# Reading a minibinder interface, mutation by mutation

The target is a DUF4265 domain-containing protein from Micromonosporaceae. Its site combines strands with loops bearing prolines, aromatic rings and acidic side chains.

Target sequence: MTVVQVHFDLPVEHGGWPPVTVESLRAEPVGDDVVRLSGPPRFAFGVSSGDLIRVERDADGRHWATELVAWSGRCTIRVVPFGSGPLRGSLQRVLDAFELFGVCGEGIQQYGIVTLDVPADADLTGVQRVLRTGARDGWWDYEEGCVGDAWLAAAPG

Starting minibinder, 66 residues: MSERISWYEGEGEENETPFRRFYRYRFELAYDYFPEELDGVNVADNEEAFAEFQELYQIAEERFAQ

Here is the predicted structure of the unmutated complex.
């Protein structure tokens, strides 16, 4: 199977976040104009690892994401550990905190963020408790880059 | 060619995502301590500028936490 790069347009914003105007993600072609993402995005919203994405090629042959075809059921959660917090900004310690849930991900050292790839069958209530407890206690801030109904329904009571 | 769509949409504070809000906080704190170094700085698509900003933020955060 061929691995391709799929480009996602991001807005240009005052203040510089997201810090890039285009995000490129690895994907596998699965149809003439459809690819499957190989991992979670670092900045894009509304897409997760394993998603089917419709693409169009530009004049230079680059693939551009145009539409979500099918959500994989995986969630994308992003975490910023505070330098002053108990993890001392360590991206690896964020990854370690979620390892027992079968959650994997990537620390992006140059931007100080972690992108988490949450399987559809993970303990979503447990993941959310760790996220919320950490945010409450000053360990990190986090955002829900891509979630679905099961995630929302699993919110701690 | 079809019109490209944006894959980054704000939420919460009307159009501000959590990370955009956190980045604004980080920049404001760093700017309080290093206004001349950060005046007019744009980090978009500039990895070195972002890295320099992060270094200044870390110093500012340490000083503020004292």
């Amino acid at each position: 199977m061929t691995v391709v790069q799929v480009h996602f347009d991001l807005p240009v914003e005052h203040g510089g976040w997201p810090p890039v105007t285009v995000e490129s993600l690895r994907a596998e072609p699965v149809g003439d104009d459809v690819v499957r993402l190989s991992g979670p995005p670092r900045f894009a919203f509304g897409v997760s690892s394993g998603d089917l994405i419709r693409v169009e090629r530009d004049a230079d042959g680059r693939h551009w994401a145009t539409e979500l075809v099918a959500w994989s059921g995986r969630c994308t959660i992003r975490v910023v550990p505070f330098g002053s917090g108990p993890l001392r900004g360590s991206l690896q310690r964020v990854l370690d905190a979620f390892e027992l849930f079968g959650v994997c991900g990537e620390g992006i050292q140059q931007y100080g963020i972690v992108t988490l790839d949450v399987p559809a069958d993970a303990d979503l209530t447990g993941v959310q408790r760790v996220l919320r407890t950490g945010a409450r206690d000053g360990w990190w801030d986090y955002e829900e880059g891509c979630v679905g109904d099961a995630w929302l329904a699993a919110a701690p009571g | 060619m079809s019109e490209r769509i944006s894959w980054y949409e704000g939420e919460g504070e009307e159009n501000e995502t959590p990370f955009r809000r956190f980045y604004r906080y980080r920049f404001e704190l760093a700017y309080d301590y290093f206004p001349e170094e950060l005046d007019g700085v744009n980090v978009a698509d500039n990895e070195e500028a972002f890295a320099e900003f992060q270094e200044l933020y870390q110093i500012a955060e340490e000083r503020f936490a004292q």

All structures and binding effects here are predicted by computation, with none measured in experiments. Each variant mutates the binder and is compared with the reference, the best design up to that point.

## 1. p.Arg26Val/p.Glu61Ser

What happens when p.Arg26Val/p.Glu61Ser removes a charge from each helix? The variant ranks far lower and is dropped. In the reference, binder Arg26 only grazes target Val80 and Tyr111, while binder Glu61 hydrogen-bonds to target Ser84. Serine may be too short to keep those bonds, but the variant cannot be placed reliably, and neither mutation is tested alone.

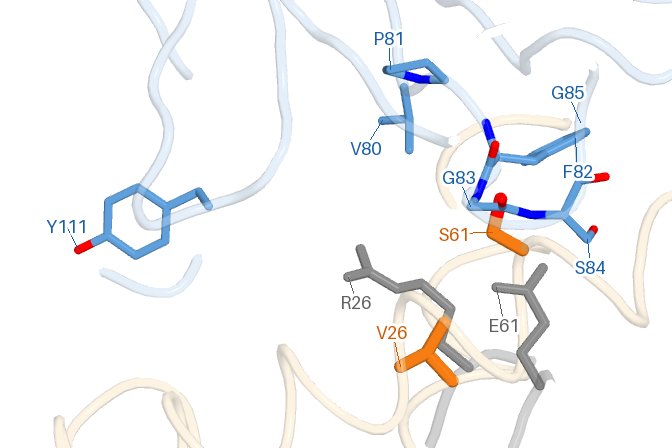
The p.Arg26Val/p.Glu61Ser variant is laid onto the earlier pose, with old side chains gray, new ones orange, and target residues including Val80, Ser84 and Tyr111 blue. In every panel, a dashed line is a polar contact in that particular model; the text goes by what most predictions agree on, which may be fewer bonds.

## 2. p.Ser6Asn

Does p.Ser6Asn, in the binder's opening loop, matter? It ranks higher and becomes the reference. Serine merely brushes target Asp9, Leu10 and Pro11, whereas the longer asparagine rests against Pro11. That may help, although binder Tyr8 loses its own contact with this proline.

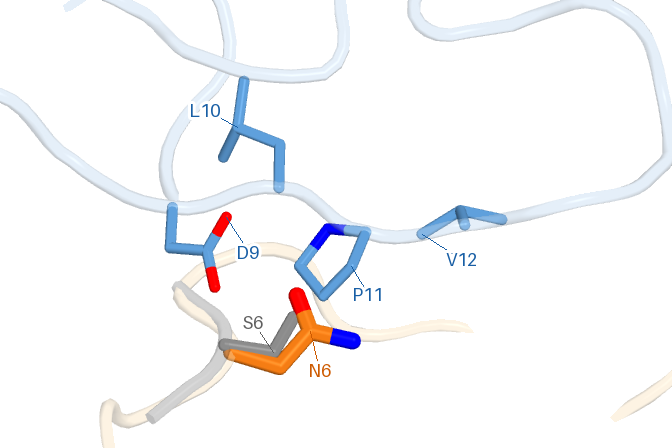
Here p.Ser6Asn appears beside target Asp9, Leu10 and Pro11.

## 3. p.Asp45His/p.Glu47Lys

What follows from replacing two acids through p.Asp45His/p.Glu47Lys? The modelled interaction gets much weaker, so both acids stay. Binder Asp45, in the loop before helix 2, hydrogen-bonds to target Thr21 and the backbone of Pro19. Binder Glu47, within that helix, bonds to target Gln110. Disrupting either could be costly, but the variant's position is too uncertain to tell.

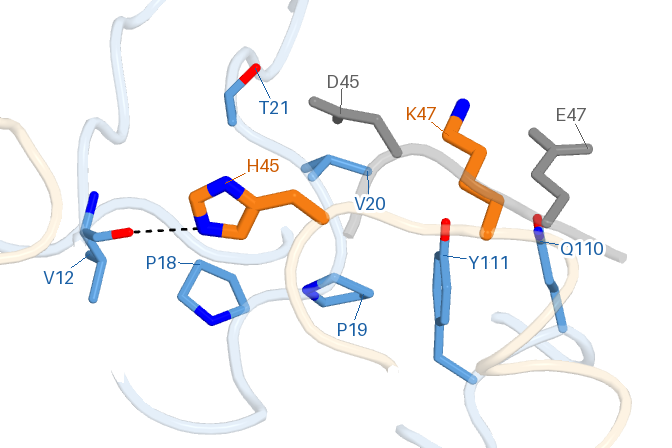
Target Pro19, Thr21 and Gln110 are drawn around p.Asp45His/p.Glu47Lys.

## 4. p.Tyr8Phe

What does p.Tyr8Phe do in the opening loop? The ranking holds about level, and tyrosine stays. Either ring lies against target Trp17, Pro18 and Phe45, with phenylalanine trading target Val12 for Leu10. The hydroxyl seems dispensable on this nonpolar patch.

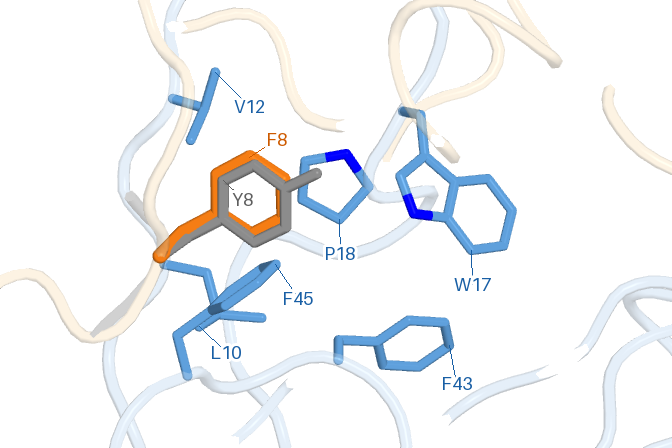
This view shows p.Tyr8Phe with target Trp17, Pro18 and Phe45.

## 5. p.Glu9Met

And p.Glu9Met, next along the loop? The modelled interaction is essentially unchanged, and the reference stands. Glutamate leans on target Phe45, which methionine hardly reaches, so a more hydrophobic side chain is apparently not enough here.

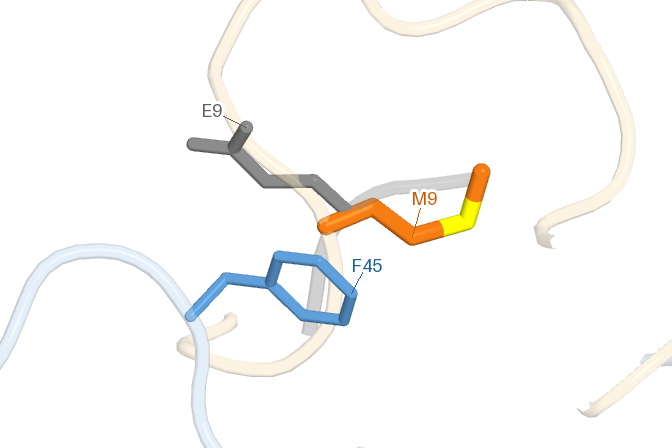
Target Phe45 is shown beside p.Glu9Met.

## 6. p.Arg4Ala/p.Asp45His

How do the loop mutations p.Arg4Ala/p.Asp45His fare? They rank far lower and are discarded. Alanine removes most of the side chain that meets target Trp64, while histidine puts a ring where aspartate bonds to target Thr21. No dependable binding geometry emerges. Histidine has now accompanied two large drops, which casts suspicion on it without isolating its effect.

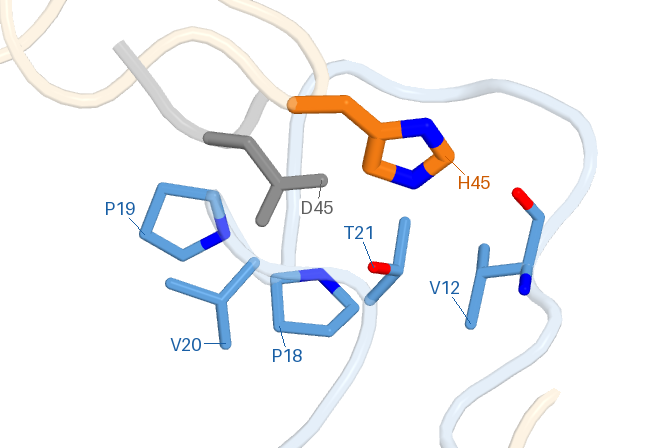
The p.Asp45His mutation appears with target Pro19, Val20 and Thr21.

## 7. p.Glu9Pro

What if the opening loop takes p.Glu9Pro? The modelled interaction gets stronger, and proline joins the reference. It keeps the contact with target Phe45, while binder Tyr8 gains target Pro11 and Phe43. Since flexible methionine makes no difference, proline's restricted backbone may be holding the loop in a useful shape.

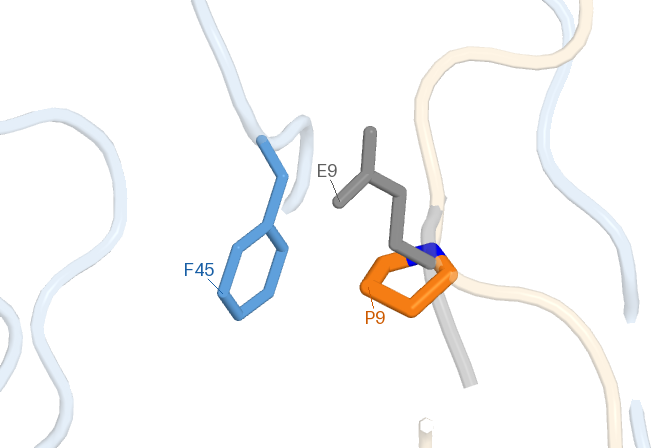
Here p.Glu9Pro is drawn against target Phe45.

## 8. p.Asp45Gly

Where does p.Asp45Gly, which deletes a loop side chain, leave the design? It ranks lower, so aspartate remains. The bonds to target Thr21 vanish, and the backbone pairing shifts: glycine bonds to target Pro18, and binder Asn46 takes over target Pro19. Binder Arg20 also loses its salt bridge to target Glu13. Aspartate probably keeps this loop aligned.

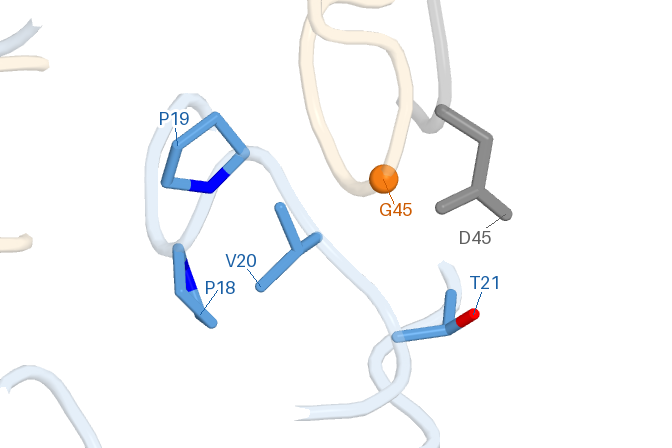
For p.Asp45Gly, the old binder is laid onto the new pose near target Pro18, Pro19 and Thr21.

## 9. p.Phe19Leu

How does helix 1 respond to p.Phe19Leu? The rank scarcely moves, leaving the reference in place. Leucine gives up target Val79 and Tyr142 but retains the ring's other neighbours, including Trp17, Val80 and Ile113. New contacts nearby, such as a hydrogen bond from binder Thr17 to target Glu143, may compensate.

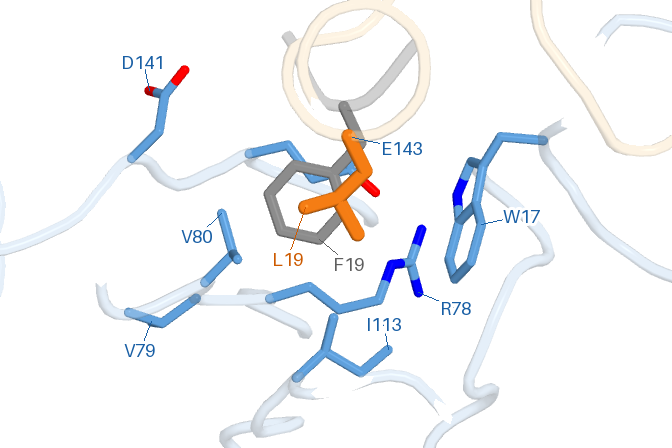
Target Trp17, Val79, Val80 and Ile113 accompany p.Phe19Leu.

## 10. p.Asn6Ser

What comes of restoring the loop's original residue with p.Asn6Ser? The modelled interaction stays much the same, and asparagine is kept. Serine again only skims target Pro11. The contacts do not explain why asparagine's earlier advantage is absent here.

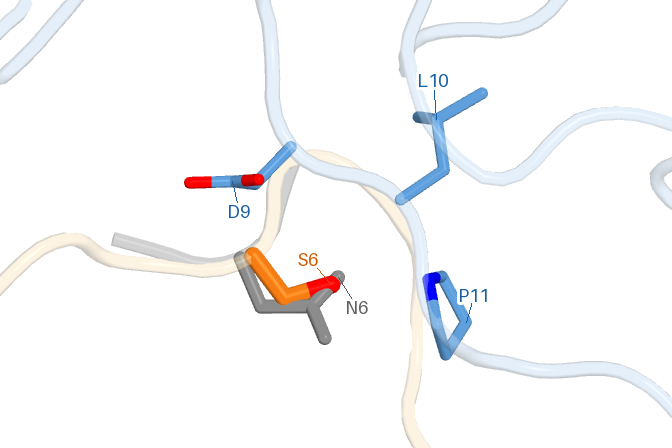
The reversal p.Asn6Ser is shown with target Asp9, Leu10 and Pro11.

## 11. p.Phe50Lys

What about p.Phe50Lys in helix 2? This variant ranks far lower and is set aside. Binder Phe50 nestles among the rings of target Trp17, Pro19 and Tyr111. Lysine would remove aromatic packing and bring a charge into largely nonpolar surroundings, a plausible cause, though the variant yields no trustworthy complex to inspect.

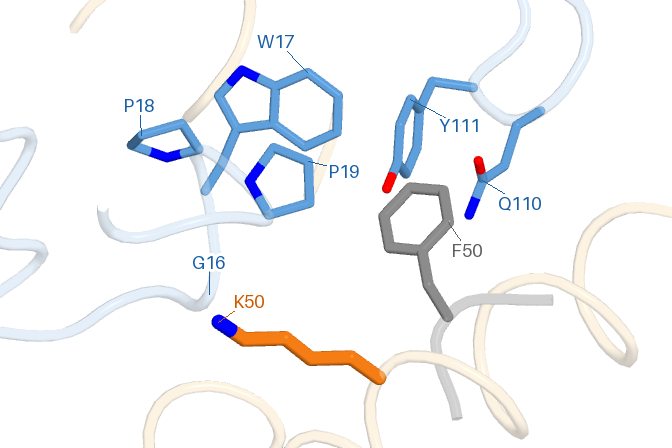
Here p.Phe50Lys sits among target Trp17, Pro19 and Tyr111.

## 12. p.Phe19Leu/p.Phe22Val

What happens when p.Phe19Leu/p.Phe22Val replaces two rings in helix 1? The pair ranks higher and becomes the reference. Binder Leu19 keeps target Trp17, Val80, Tyr142 and Glu143, releasing Arg78, Val79 and Ile113. Binder Val22 keeps target Val80 and Phe82 and adds Asp141. Because leucine alone is neutral, the gain seems to need valine, possibly in cooperation with leucine. Compact side chains may seat the helix better against the target's strands.

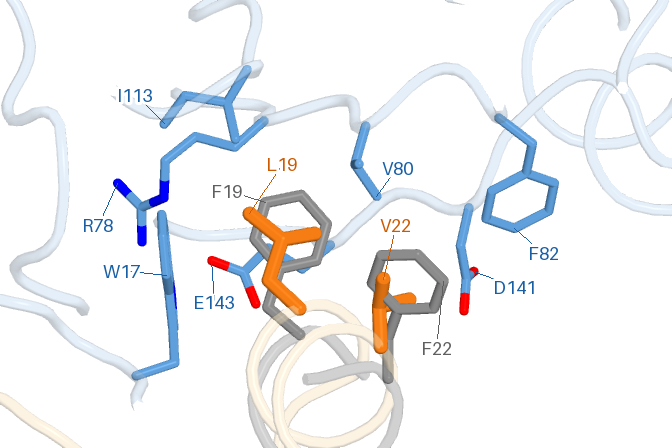
The pair p.Phe19Leu/p.Phe22Val appears with target Trp17, Val80, Phe82 and Asp141.

## 13. p.Arg20Glu/p.Asp45Gly

How does p.Arg20Glu/p.Asp45Gly compare? The modelled interaction gets weaker, and neither mutation is kept. Reversing the charge in helix 1 preserves contact with target Trp17 but breaks the salt bridge to target Glu13. Glycine again forfeits the bonds to target Thr21. Since glycine alone lowers an earlier reference's rank, the charge reversal's share is unclear.

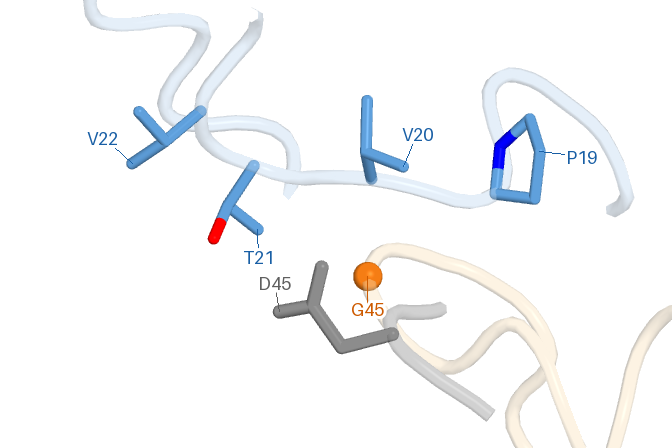
This close-up shows p.Asp45Gly beside target Pro19, Val20 and Thr21.

## 14. p.Leu19Tyr

What does p.Leu19Tyr bring to helix 1? The design ranks far lower, so leucine stays. Tyrosine reaches further, hydrogen-bonding to the backbone of target Val79 and Val114. However, binder positions 17 and 19 lose their bonds to target Glu143, and binder Val22 leaves target Phe82. Phenylalanine matches leucine in an earlier background, so accommodating the hydroxyl may cost more than accommodating the ring.

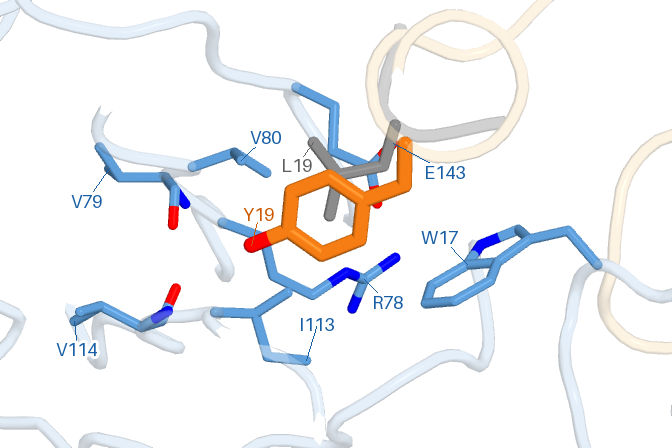
Target Val79, Val114 and Glu143 are drawn with p.Leu19Tyr.

## 15. p.Asn6Ser

How does p.Asn6Ser behave in the current reference? It ranks about equally, and asparagine remains. This time both side chains lie against target Pro11, consistent with a loop position that accepts either small polar residue.

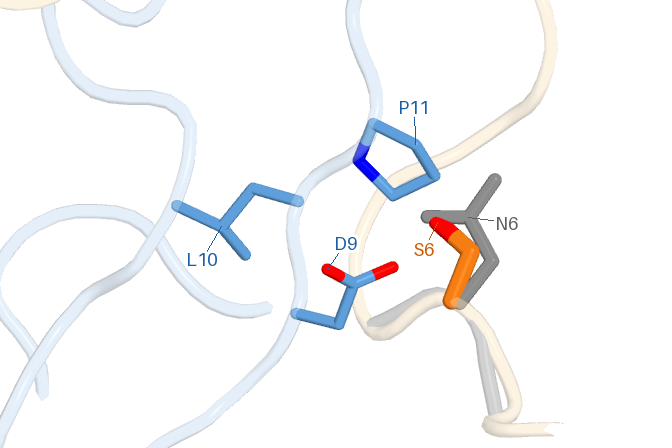
Target Asp9, Leu10 and Pro11 flank p.Asn6Ser.

## 16. p.Val22Met

What is the effect of p.Val22Met in helix 1? The modelled interaction becomes much weaker, and valine is retained. Methionine still meets target Val80 and Phe82 but loses Asp141, whose salt bridge with binder Arg21 also disappears. Phenylalanine likewise lacks valine's contact with target Asp141, suggesting that compact shape matters beyond hydrophobicity.

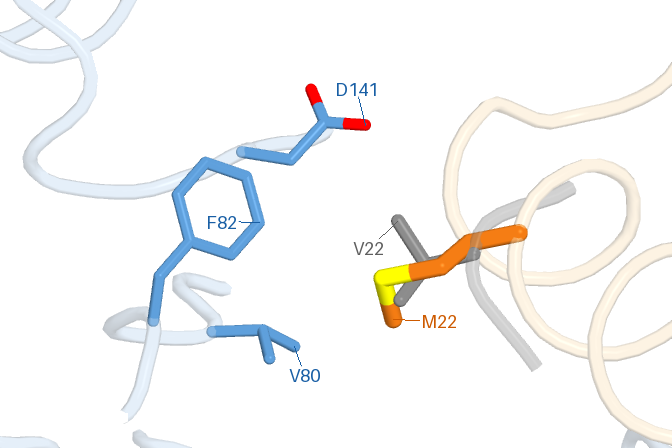
Here p.Val22Met faces target Val80, Phe82 and Asp141.

## 17. p.Gln54Tyr

Does p.Gln54Tyr in helix 2 change anything? The ranking is practically level, so glutamine stays. Glutamine has no persistent target contact, and tyrosine only grazes target Tyr111 and Gly112, probably too lightly for its ring to contribute.

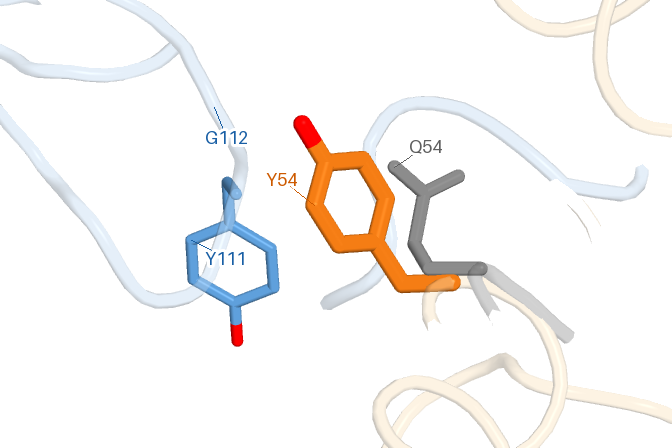
The p.Gln54Tyr mutation is shown near target Tyr111 and Gly112.

## What does this target want from a binder?

The best design overall is variant 12, carrying p.Ser6Asn/p.Glu9Pro/p.Phe19Leu/p.Phe22Val. It ranks far higher than the start, with a confidently predicted interface.

Final sequence: MSERINWYPGEGEENETPLRRVYRYRFELAYDYFPEELDGVNVADNEEAFAEFQELYQIAEERFAQ

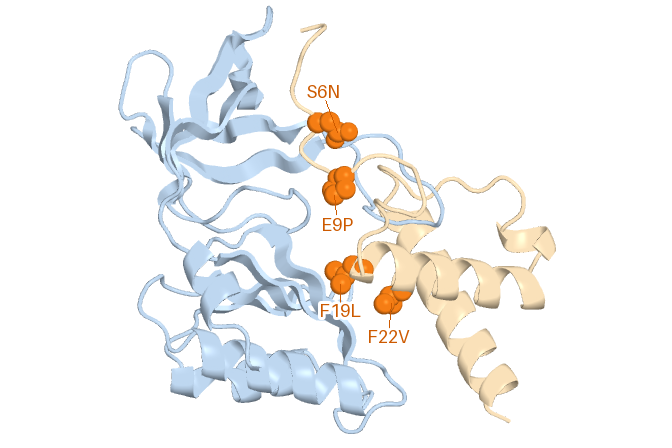
The whole final complex shows the target in pale blue, the binder in pale orange, and side chains that differ from the start as orange spheres.

In the binder's opening loop, the predictions favor proline at 9 and accept either tyrosine or phenylalanine at 8, beside target Phe45. Asparagine at 6 helps only in the starting background. Binder Trp7 makes backbone bonds to target Asp9 and Phe45, though no variant tests it.

In helix 1, they favor leucine at 19 with compact valine at 22, both against target Val80. The best model also has salt bridges from binder Arg20 and Arg21 to target Glu13 and Asp141, respectively. Further along, the predictions favor binder Asp45 for hydrogen bonding to target Thr21, and binder Phe50 among target Trp17, Pro19 and Tyr111.

They disfavor tyrosine at binder position 19, methionine at 22, glycine at 45 and lysine at 50. Histidine at 45 and the mutations at 4, 20, 26, 47 and 61 also warrant caution, although they appear only in pairs. Overall, the predictions favor nonpolar side chains sized to fit, with the surrounding hydrogen bonds and salt bridges preserved.